# Editing an antibody Fv against a Clostridium DUF370 protein

The target is a DUF370 domain-containing protein from Clostridium.

Target sequence: MNKLINVGYENTVNMEKVISITNAKSSPTRRMIQRAKEKDLLVDATEGKKTVTAIVMESGHVILSAVRIETLKKRIG

Starting Fv, with each chain numbered sequentially: VH: EVQLQQSGADLVKPGASVKLSCTASGFTISNSDIHWVKQRPEQGLEWIGRINAKIGLLKYDPKFQGKATITTDTSSNTAYLQLSSLTSEDTAVYYCASARRRYRGALAYWGQGTSVTVSS VL: DIQMTQSPASLSASVGETVTITCRASGNIYGKLAWYQQKQGKSPQLLVYSASNLADGVPSRFSGSGSGTQYSLKINSLQPEDFGSYYCQHDLSNRITFGGGTKLEIK

Here is the predicted structure of the unmutated complex.
């Protein structure tokens, strides 16, 4: 059974496919985001708001979210 | 040859639900970006949402959040659109379409459309 | 959220004429714009992607152009099979929006 969580602005992510959820401000995460962008693997789910969280998917895609990690943890359970 | 084959027309009563299907041939639907588009009679195109099962991503236009449910079934190579709590505003043709990287995410392949008529 | 304004809403032209349909975005969409043709009773078909690139099999009398917030579809030497509806579409921030459409009628 797939577990779906809302990561903002009607974007829903299958938690079974998530590798990690990290703070977007850290240097390692910023480099990861840039690499994903260069490979056309970046999905922007922020609707233009400040990127707070990066969600790394099994596929190699990185989903950018404006939802704080603490809030996402509550949605996961 | 790439094709999207949609289920046949539906006549449904207000308040009911309907589940439309979109079966792919020539490619794997769960590895693809599949979109659903609504077109009311004599009206333009409205985007409903998208699913990519390989990525694990699903997004709806806010107008359709709570109205539409998009899913896929890998074993049958089929995407589904379920519409709930039907009203006359839901009478439309519904298209599935596949976005392609070759076309930078533009909707390159379209199903033939499924007509849904909601009547009392 | 980016609004798309497509004009004109309808257009009548004769075979052999050149017509231009425009699509204006409320903010920069960075060339991420596609054009679709929909003939009566048929599914939409992709004509142009990334503002100016023709999809495979599309006649060269079609051309797309534009940047920033203003985009155009031009049809040179209009043919009888070109009548129908035309839609622009952008894909920004994982969201798709269609223009309101242009109905092209042949005089």
């Amino acid at each position: 059974m797939n577990k779906l969580i809302n990561v903002g602005y009607e974007n829903t992510v299958n938690m079974e496919k998530v590798i990690s959820i990290t703070n977007a401000k850290s240097s390692p995460t910023r480099r990861m985001i840039q690499r994903a962008k260069e490979k056309d693997l970046l999905v922007d789910a922020t609707e233009g708001k400040k990127t707070v969280t990066a969600i790394v998917m099994e596929s190699g895609h990185v989903i950018l979210s404006a939802v704080r990690i603490e809030t996402l943890k509550k949605r996961i359970g | 040859e790439v094709q999207l084959q949609q289920s046949g027309a539906d006549l449904v009563k207000p308040g009911a639900s309907v589940k439309l299907s979109c079966t792919a041939s020539g490619f794997t639907i769960s590895n693809s970006d599949i979109h659903w588009v609504k077109q009311r009679p004599e009206q333009g195109l409205e985007w409903i949402g998208r699913i990519n099962a390989k990525i694990g991503l699903l997004k709806y236009d806010p107008k359709f959040q709570g109205k539409a449910t998009i899913t896929t079934d890998t074993s049958s190579n089929t995407a589904y659109l379920q519409l709930s709590s039907l009203t006359s505003e839901d009478t439309a043709v519904y298209y599935c379409a596949s976005a392609r990287r070759r076309y930078r995410g533009a909707l390159a392949y379209w199903g033939q459309g499924t007509s849904v008529t909601v009547s009392s | 959220d980016i609004q798309m304004t497509q004009s004109p809403a309808s257009l009548s032209a004769s075979v052999g004429e050149t017509v231009t349909i425009t699509c204006r975005a409320s903010g920069n969409i960075y060339g991420k714009l596609a054009w679709y043709q929909q003939k009566q009773g048929k599914s939409p078909q992709l004509l142009v992607y990334s503002a100016s690139n023709l999809a495979d099999g599309v006649p060269s009398r079609f051309s797309g152009s534009g940047s920033g917030t203003q985009y155009s579809l031009k049809i040179n030497s209009l043919q009888p099979e070109d009548f129908g509806s035309y839609y622009c579409q952008h894909d920004l921030s994982n969201r798709i929006t269609f223009g309101g459409g242009t109905k092209l009628e042949i005089k």

All structures and binding effects described here are computed predictions, and none has been measured in an experiment.

## 1. Light Y30K and light S93N

One would expect the variant with light Y30K and S93N to bind more tightly than the template, meaning the best design so far, which here is the starting Fv. In CDR-L3, light S93 only grazes target D44 and E47, whereas the longer asparagine rests against E47. Light position 30, in CDR-L1, makes no lasting contact as either tyrosine or lysine. The new packing is a plausible cause, but the edits arrive together, so neither can take the credit alone. Both enter the template.

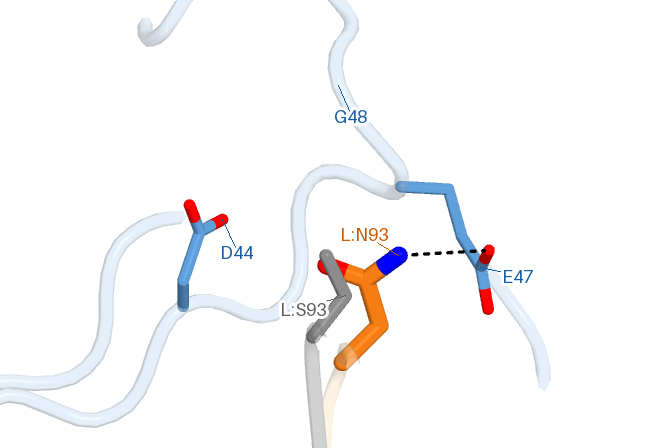
Light S93N is shown with the old side chain in gray, the new one in orange, and target D44, E47 and G48 in blue. These views use one predicted model apiece and draw its polar contacts as dashes; a bond that most other predictions lack is treated as absent in the text.

## 2. Light N94F

Following light N94F, the Fv is predicted to bind about as strongly as the template. Light N94, in CDR-L3, brushes target N11, V43 and D44. Phenylalanine settles against the nonpolar target V43, and heavy L57 picks up a contact with target I63. The added hydrophobic contact may simply offset the loss of a polar group beside polar neighbours. The edit is not kept.

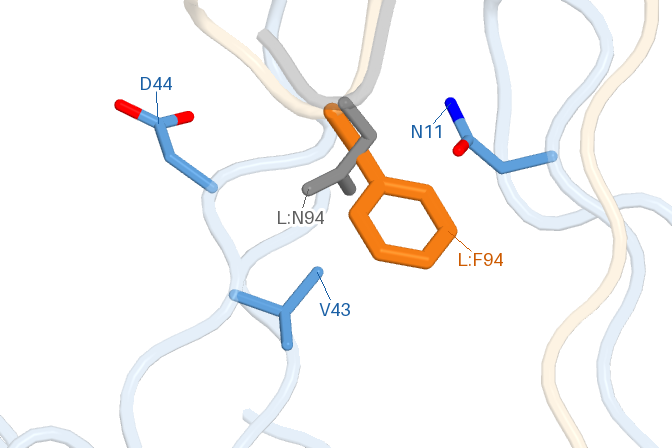
Light N94F is shown with target N11, V43 and D44.

## 3. Heavy I55G

Compared with the template, heavy I55G produces much looser predicted binding. Heavy I55, in CDR-H2, lies against H61 on a target strand. With glycine, the Fv cannot be placed reliably on the target, so there are no new contacts to interpret. Glycine removes the packing surface and makes the loop more flexible, and either effect could matter. The template keeps isoleucine.

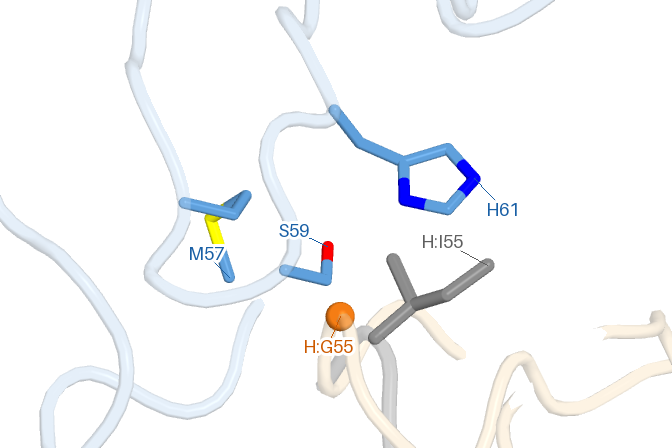
Heavy I55G is shown with target M57, S59 and H61.

## 4. Heavy K59Y

Relative to the template, heavy K59Y is expected to bind far worse. This CDR-H2 lysine donates a hydrogen bond to the backbone of target Y9, lies along target E10 and N11, and forms a salt bridge with target E47. The tyrosine variant yields no trustworthy arrangement of the complex. A flexible, positively charged side chain seems well matched to this acidic patch, where a neutral ring cannot supply the salt bridge. Lysine stays.

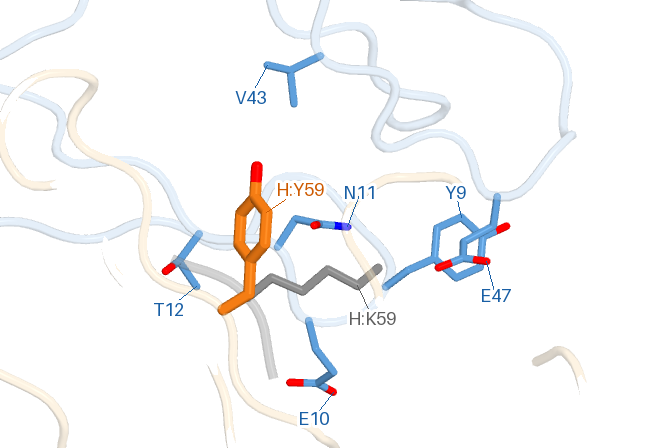
Heavy K59Y is shown with target residues including Y9, E10, N11 and E47.

## 5. Heavy G56H

Per the model, heavy G56H probably lowers affinity far below the template's. In CDR-H2, heavy G56 forms a backbone-to-backbone hydrogen bond with target N14. Histidine still touches and hydrogen-bonds to that residue, but the backbone pairing shifts to heavy I55. Heavy I55 also gains contact with target M57, and heavy K54 with target S59.

Further along, target E10 loses its backbone bond to heavy Y60 and its packing with heavy P62. The larger side chain appears to displace this stretch of the heavy chain, at a cost the new contacts do not repay. The edit is dropped.

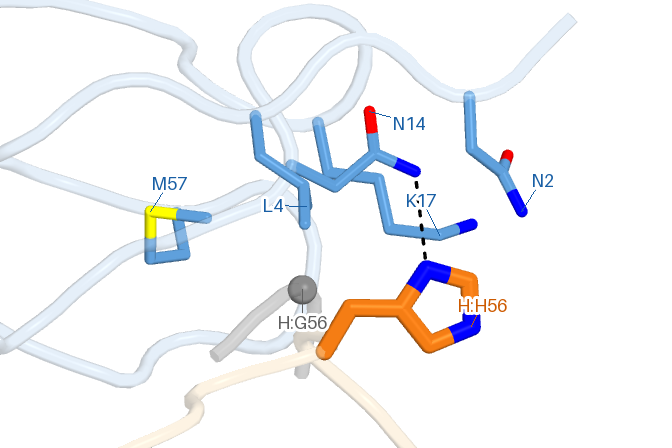
Heavy G56H is shown with target residues including N14, K17 and M57.

## 6. Heavy R101Q and light N94F

One would expect the variant with heavy R101Q and light N94F to bind more weakly than the template. Heavy R101, in CDR-H3, lightly touches target K39 and D40, while glutamine holds no stable contact. Light F94 again meets target V43 and heavy L57 meets target I63, but light N93 loses its packing against target E47.

Because light N94F alone makes little difference, the cost probably comes from heavy R101Q or from the combination. Removing a positive charge near target D40 could contribute, though the original contact is faint. Neither edit is kept.

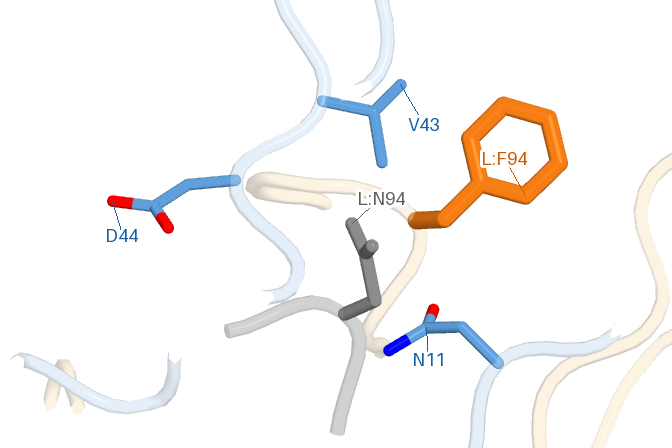
Light N94F is shown beside target N11, V43 and D44.

## 7. Heavy G56T and heavy L57N

Following heavy G56T and L57N, the Fv is modelled to bind much more weakly than the template. Beforehand, heavy G56 pairs with the backbone of target N14 and heavy L57 rests on target V43. Afterwards, the binding geometry is too uncertain to read. A branched threonine may crowd the backbone pairing, and asparagine is a poorer partner for valine, but their effects cannot be separated. The template is unchanged.

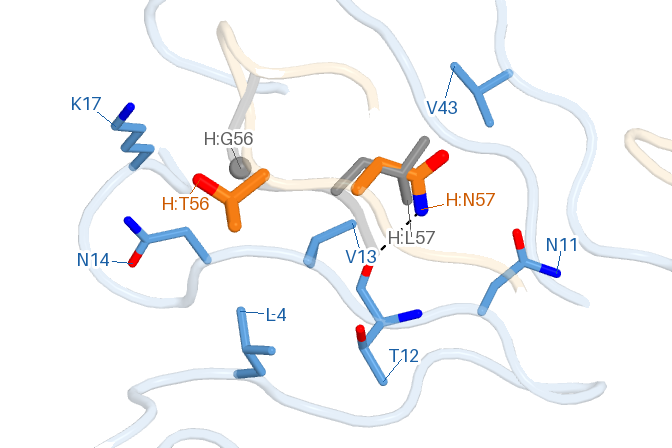
Heavy G56T and L57N are shown with target residues including N11, T12, V13, N14 and V43.

## 8. Heavy A53L

Heavy A53L produces tighter computed binding than the template. At this CDR-H2 position, alanine and leucine both only skim target K17, and the variant even loses the packing of heavy L57 against target V43. Leucine offers more hydrophobic surface, but the contacts do not explain the gain. The edit joins the template.

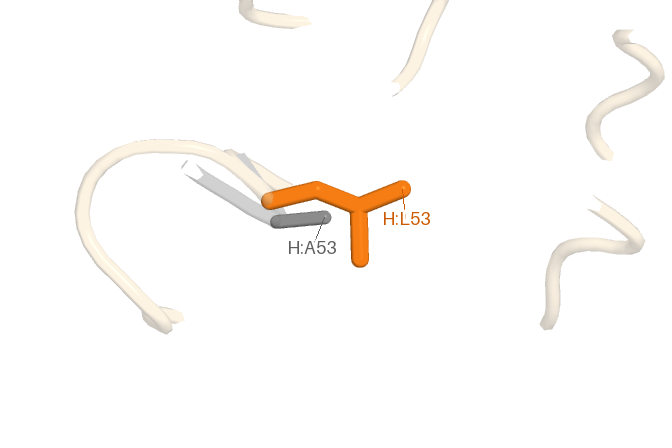
Heavy A53L is shown with no target residue close enough to draw.

## 9. Light N94Y

Relative to the template, light N94Y is predicted to bind far worse. In the current template, light N94 hydrogen-bonds to target N11 and sits against target V43. Tyrosine keeps only the packing. Heavy K59 trades its bond to the target Y9 backbone for one to target N11, and light N93 no longer rests on target E47.

Heavy L53 gains contact with target M1, and light K32 forms a salt bridge with target D40, apparently without making up the loss. Since phenylalanine is tolerated on an earlier template, the ring alone is an unlikely explanation; the extra hydroxyl or the changed template may matter. Asparagine stays.

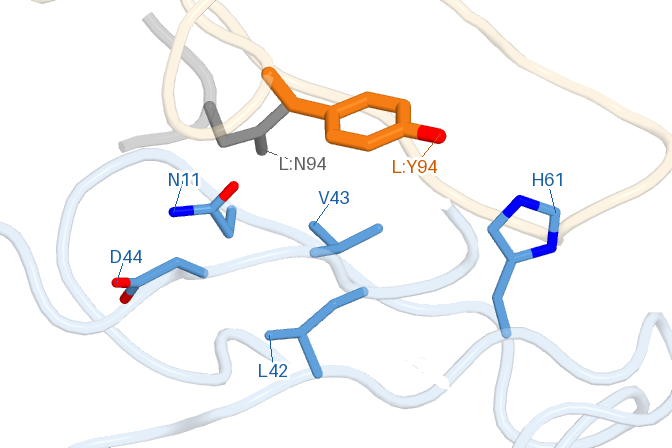
Light N94Y is shown with target residues including N11, V43 and D44.

## 10. Heavy I55L

Per the model, heavy I55L probably lowers affinity compared with the template. Leucine preserves the contact with target H61 and adds one with target M57, so the contacts alone do not account for the decline. Taken with the glycine variant, this suggests that the site prefers the shape of isoleucine, whose branch next to the backbone may steady the loop. The edit is not kept.

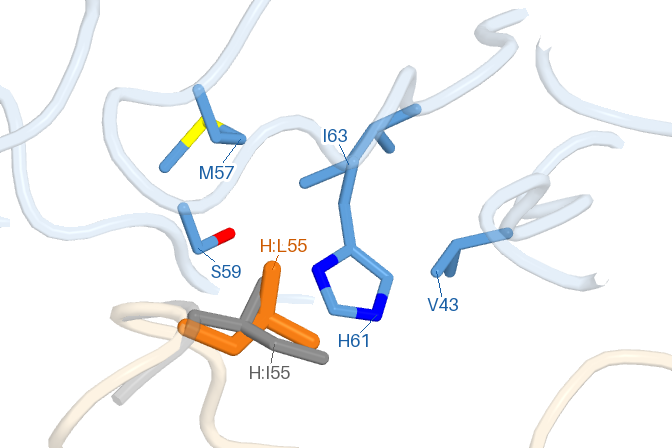
Heavy I55L is shown with target residues including M57, S59 and H61.

## 11. Heavy G56I

One would expect the heavy G56I variant to bind far more weakly than the template. Glycine pairs with the backbone of target N14, whereas isoleucine leaves the complex without a dependable geometry. As with histidine, the likely difficulty is too little room for a side chain, or a backbone conformation that glycine adopts most easily. Glycine stays.

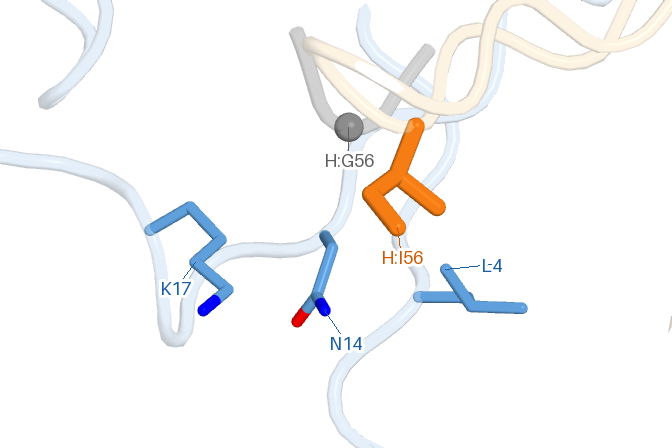
Heavy G56I is shown with target L4, N14 and K17.

## 12. Heavy K54R

Following heavy K54R, predicted binding is about as strong as the template's. This CDR-H2 lysine makes glancing contact with target K17 and S59, and arginine adds only an equally faint touch on target H61. Keeping the charge at a loosely engaged position seems to change little. The template retains lysine.

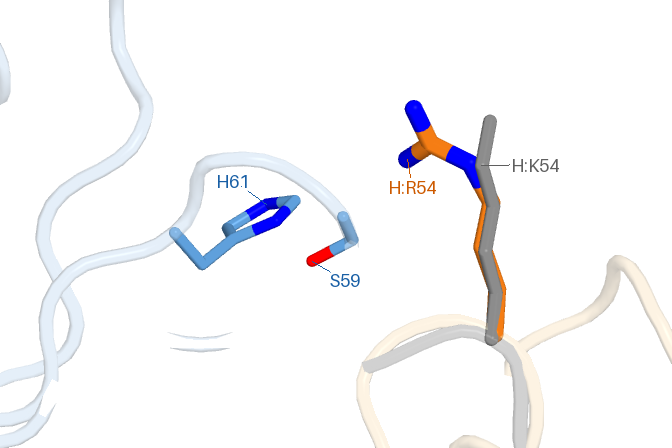
Heavy K54R is shown with target S59 and H61.

## 13. Heavy G56A and light R95H

Together, heavy G56A and light R95H produce much looser modelled binding than the template. Alanine preserves the backbone bond to target N14 and leans on target K17, while heavy L57 gains contact with target V13 and I63. In CDR-L3, the salt bridge from light R95 to target E47 fades to a slight touch.

Histidine is shorter than arginine and mostly uncharged at neutral pH, so the lost charge pair is a reasonable suspect. The other variants at heavy position 56 warn that alanine may also contribute. Neither edit is kept.

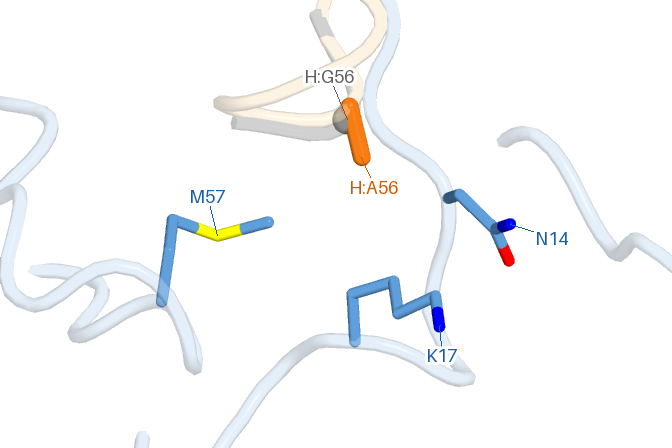
Heavy G56A is shown with target N14, K17 and M57.

## 14. Heavy L53T and heavy L57Q

Relative to the template, the variant with heavy L53T and L57Q is expected to bind far worse. Threonine, like leucine, just grazes target K17. Heavy L57 sits loosely by target N11, T12, V13, V43 and I63, whereas glutamine hydrogen-bonds to N11 and presses against V43 and I63.

These closer contacts do not explain the result. Both edits replace leucine with a polar residue, so the cost may lie in giving up the earlier gain at heavy position 53, in shielding an amide from water, or both. The leucines stay.

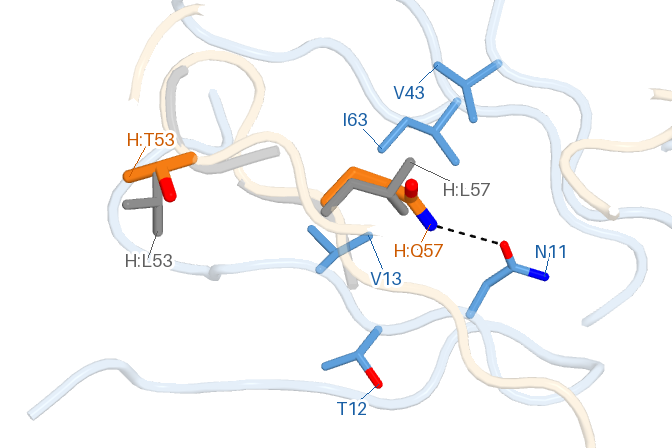
Heavy L57Q and L53T are shown with target N11, T12, V13, V43 and I63.

## 15. Light I96W

Per the model, light I96W probably boosts affinity over the template. Neither side chain at this CDR-L3 position makes sustained contact with the target. With tryptophan, however, heavy I51 and L53 both close onto target M1. This part of CDR-L3 usually lies where the light and heavy domains meet, so the large ring may act indirectly by adjusting how the heavy chain sits. The edit enters the template.

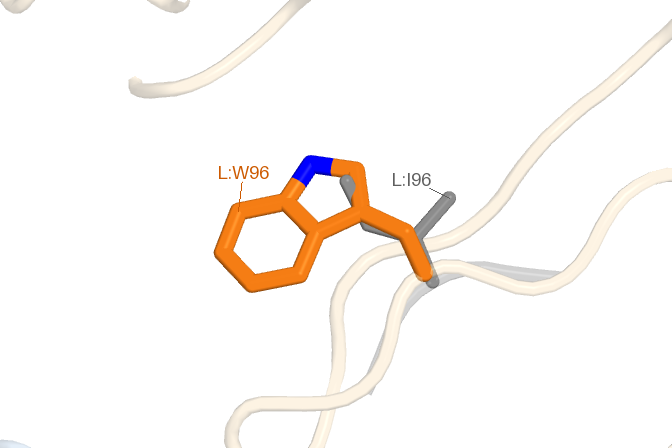
Light I96W is shown with no target residue near enough to draw.

## 16. Heavy R101G and heavy R104K

One would expect the variant with heavy R101G and R104K to bind about as tightly as the template. In this template, heavy R101 hydrogen-bonds to the backbones of target K39 and D40, and glycine gives up those bonds. At heavy position 104, also in CDR-H3, lysine preserves arginine's salt bridge with target D40. Heavy R101 therefore looks dispensable in this setting, perhaps because that salt bridge remains. Neither edit is carried forward.

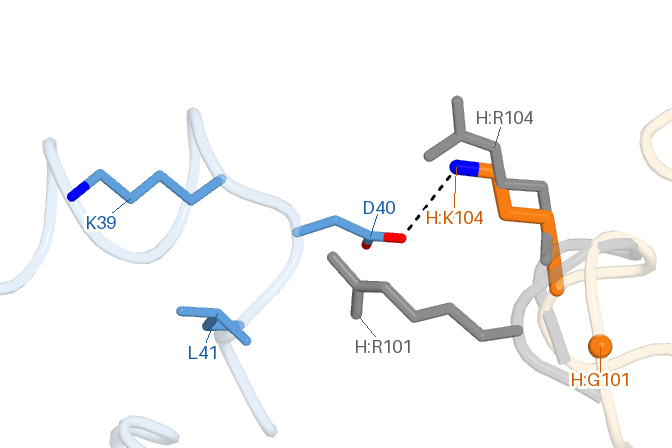
Heavy R101G and R104K are shown with target K39, D40 and L41.

## 17. Heavy R100E

Following heavy R100E, the Fv is predicted to bind about as strongly as the template. Neither arginine nor glutamate at this CDR-H3 position engages the target consistently, which probably explains why even a charge reversal is tolerated. The template is unchanged.

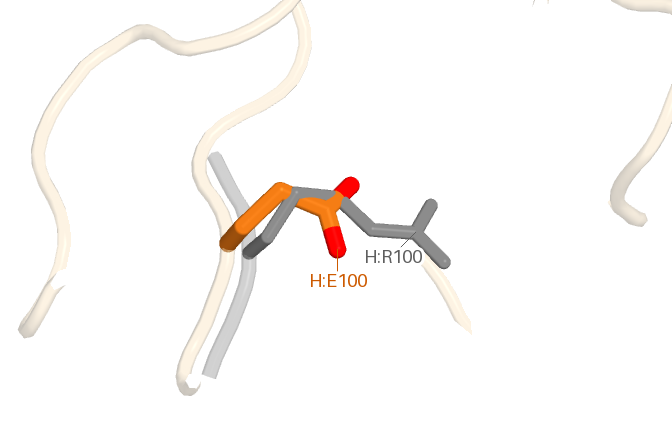
Heavy R100E is shown with no target residue within drawing distance.

## The resulting design and what the target wants

The best design carries heavy A53L with light Y30K, S93N and I96W. It is predicted to bind far better than the starting Fv, and its interface is modelled with confidence.

Final sequence: VH: EVQLQQSGADLVKPGASVKLSCTASGFTISNSDIHWVKQRPEQGLEWIGRINLKIGLLKYDPKFQGKATITTDTSSNTAYLQLSSLTSEDTAVYYCASARRRYRGALAYWGQGTSVTVSS VL: DIQMTQSPASLSASVGETVTITCRASGNIKGKLAWYQQKQGKSPQLLVYSASNLADGVPSRFSGSGSGTQYSLKINSLQPEDFGSYYCQHDLNNRWTFGGGTKLEIK

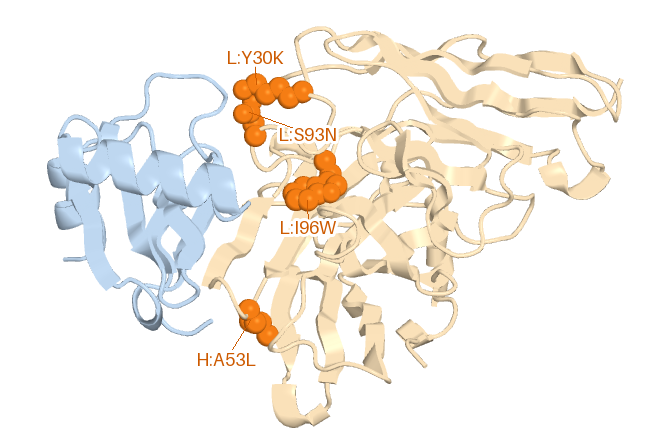
The whole final complex is shown with the target in pale blue, the Fv in pale orange, and side chains that differ from the start as orange spheres.

The predictions favor an interface built on backbone pairing, with heavy G56, L58 and Y60 bonded to target N14, T12 and E10, respectively. The framework residues heavy P62 and Q65 also rest on target E10. Around this pairing, the preferred heavy residues are glycine at 56, isoleucine at 55 against target H61, and leucine at 53, which ends up beside heavy I51 on target M1.

They also favor positive side chains facing the target's acidic residues: heavy K59 and light R95 at target E47, and arginine or lysine at heavy 104 by target D40. Asparagine suits light 93 and 94, and tryptophan at light 96 appears to help without a steady target contact of its own.

The predictions argue against replacing heavy G56, removing or reshaping the heavy I55 side chain, and placing tyrosine at heavy 59 or light 94. Polar residues at heavy 53 and 57 and histidine at light 95 also look unfavorable, although that evidence comes from paired edits. Heavy 54 and 100 tolerate the edits tried, while the effect at heavy 101 seems to depend on context.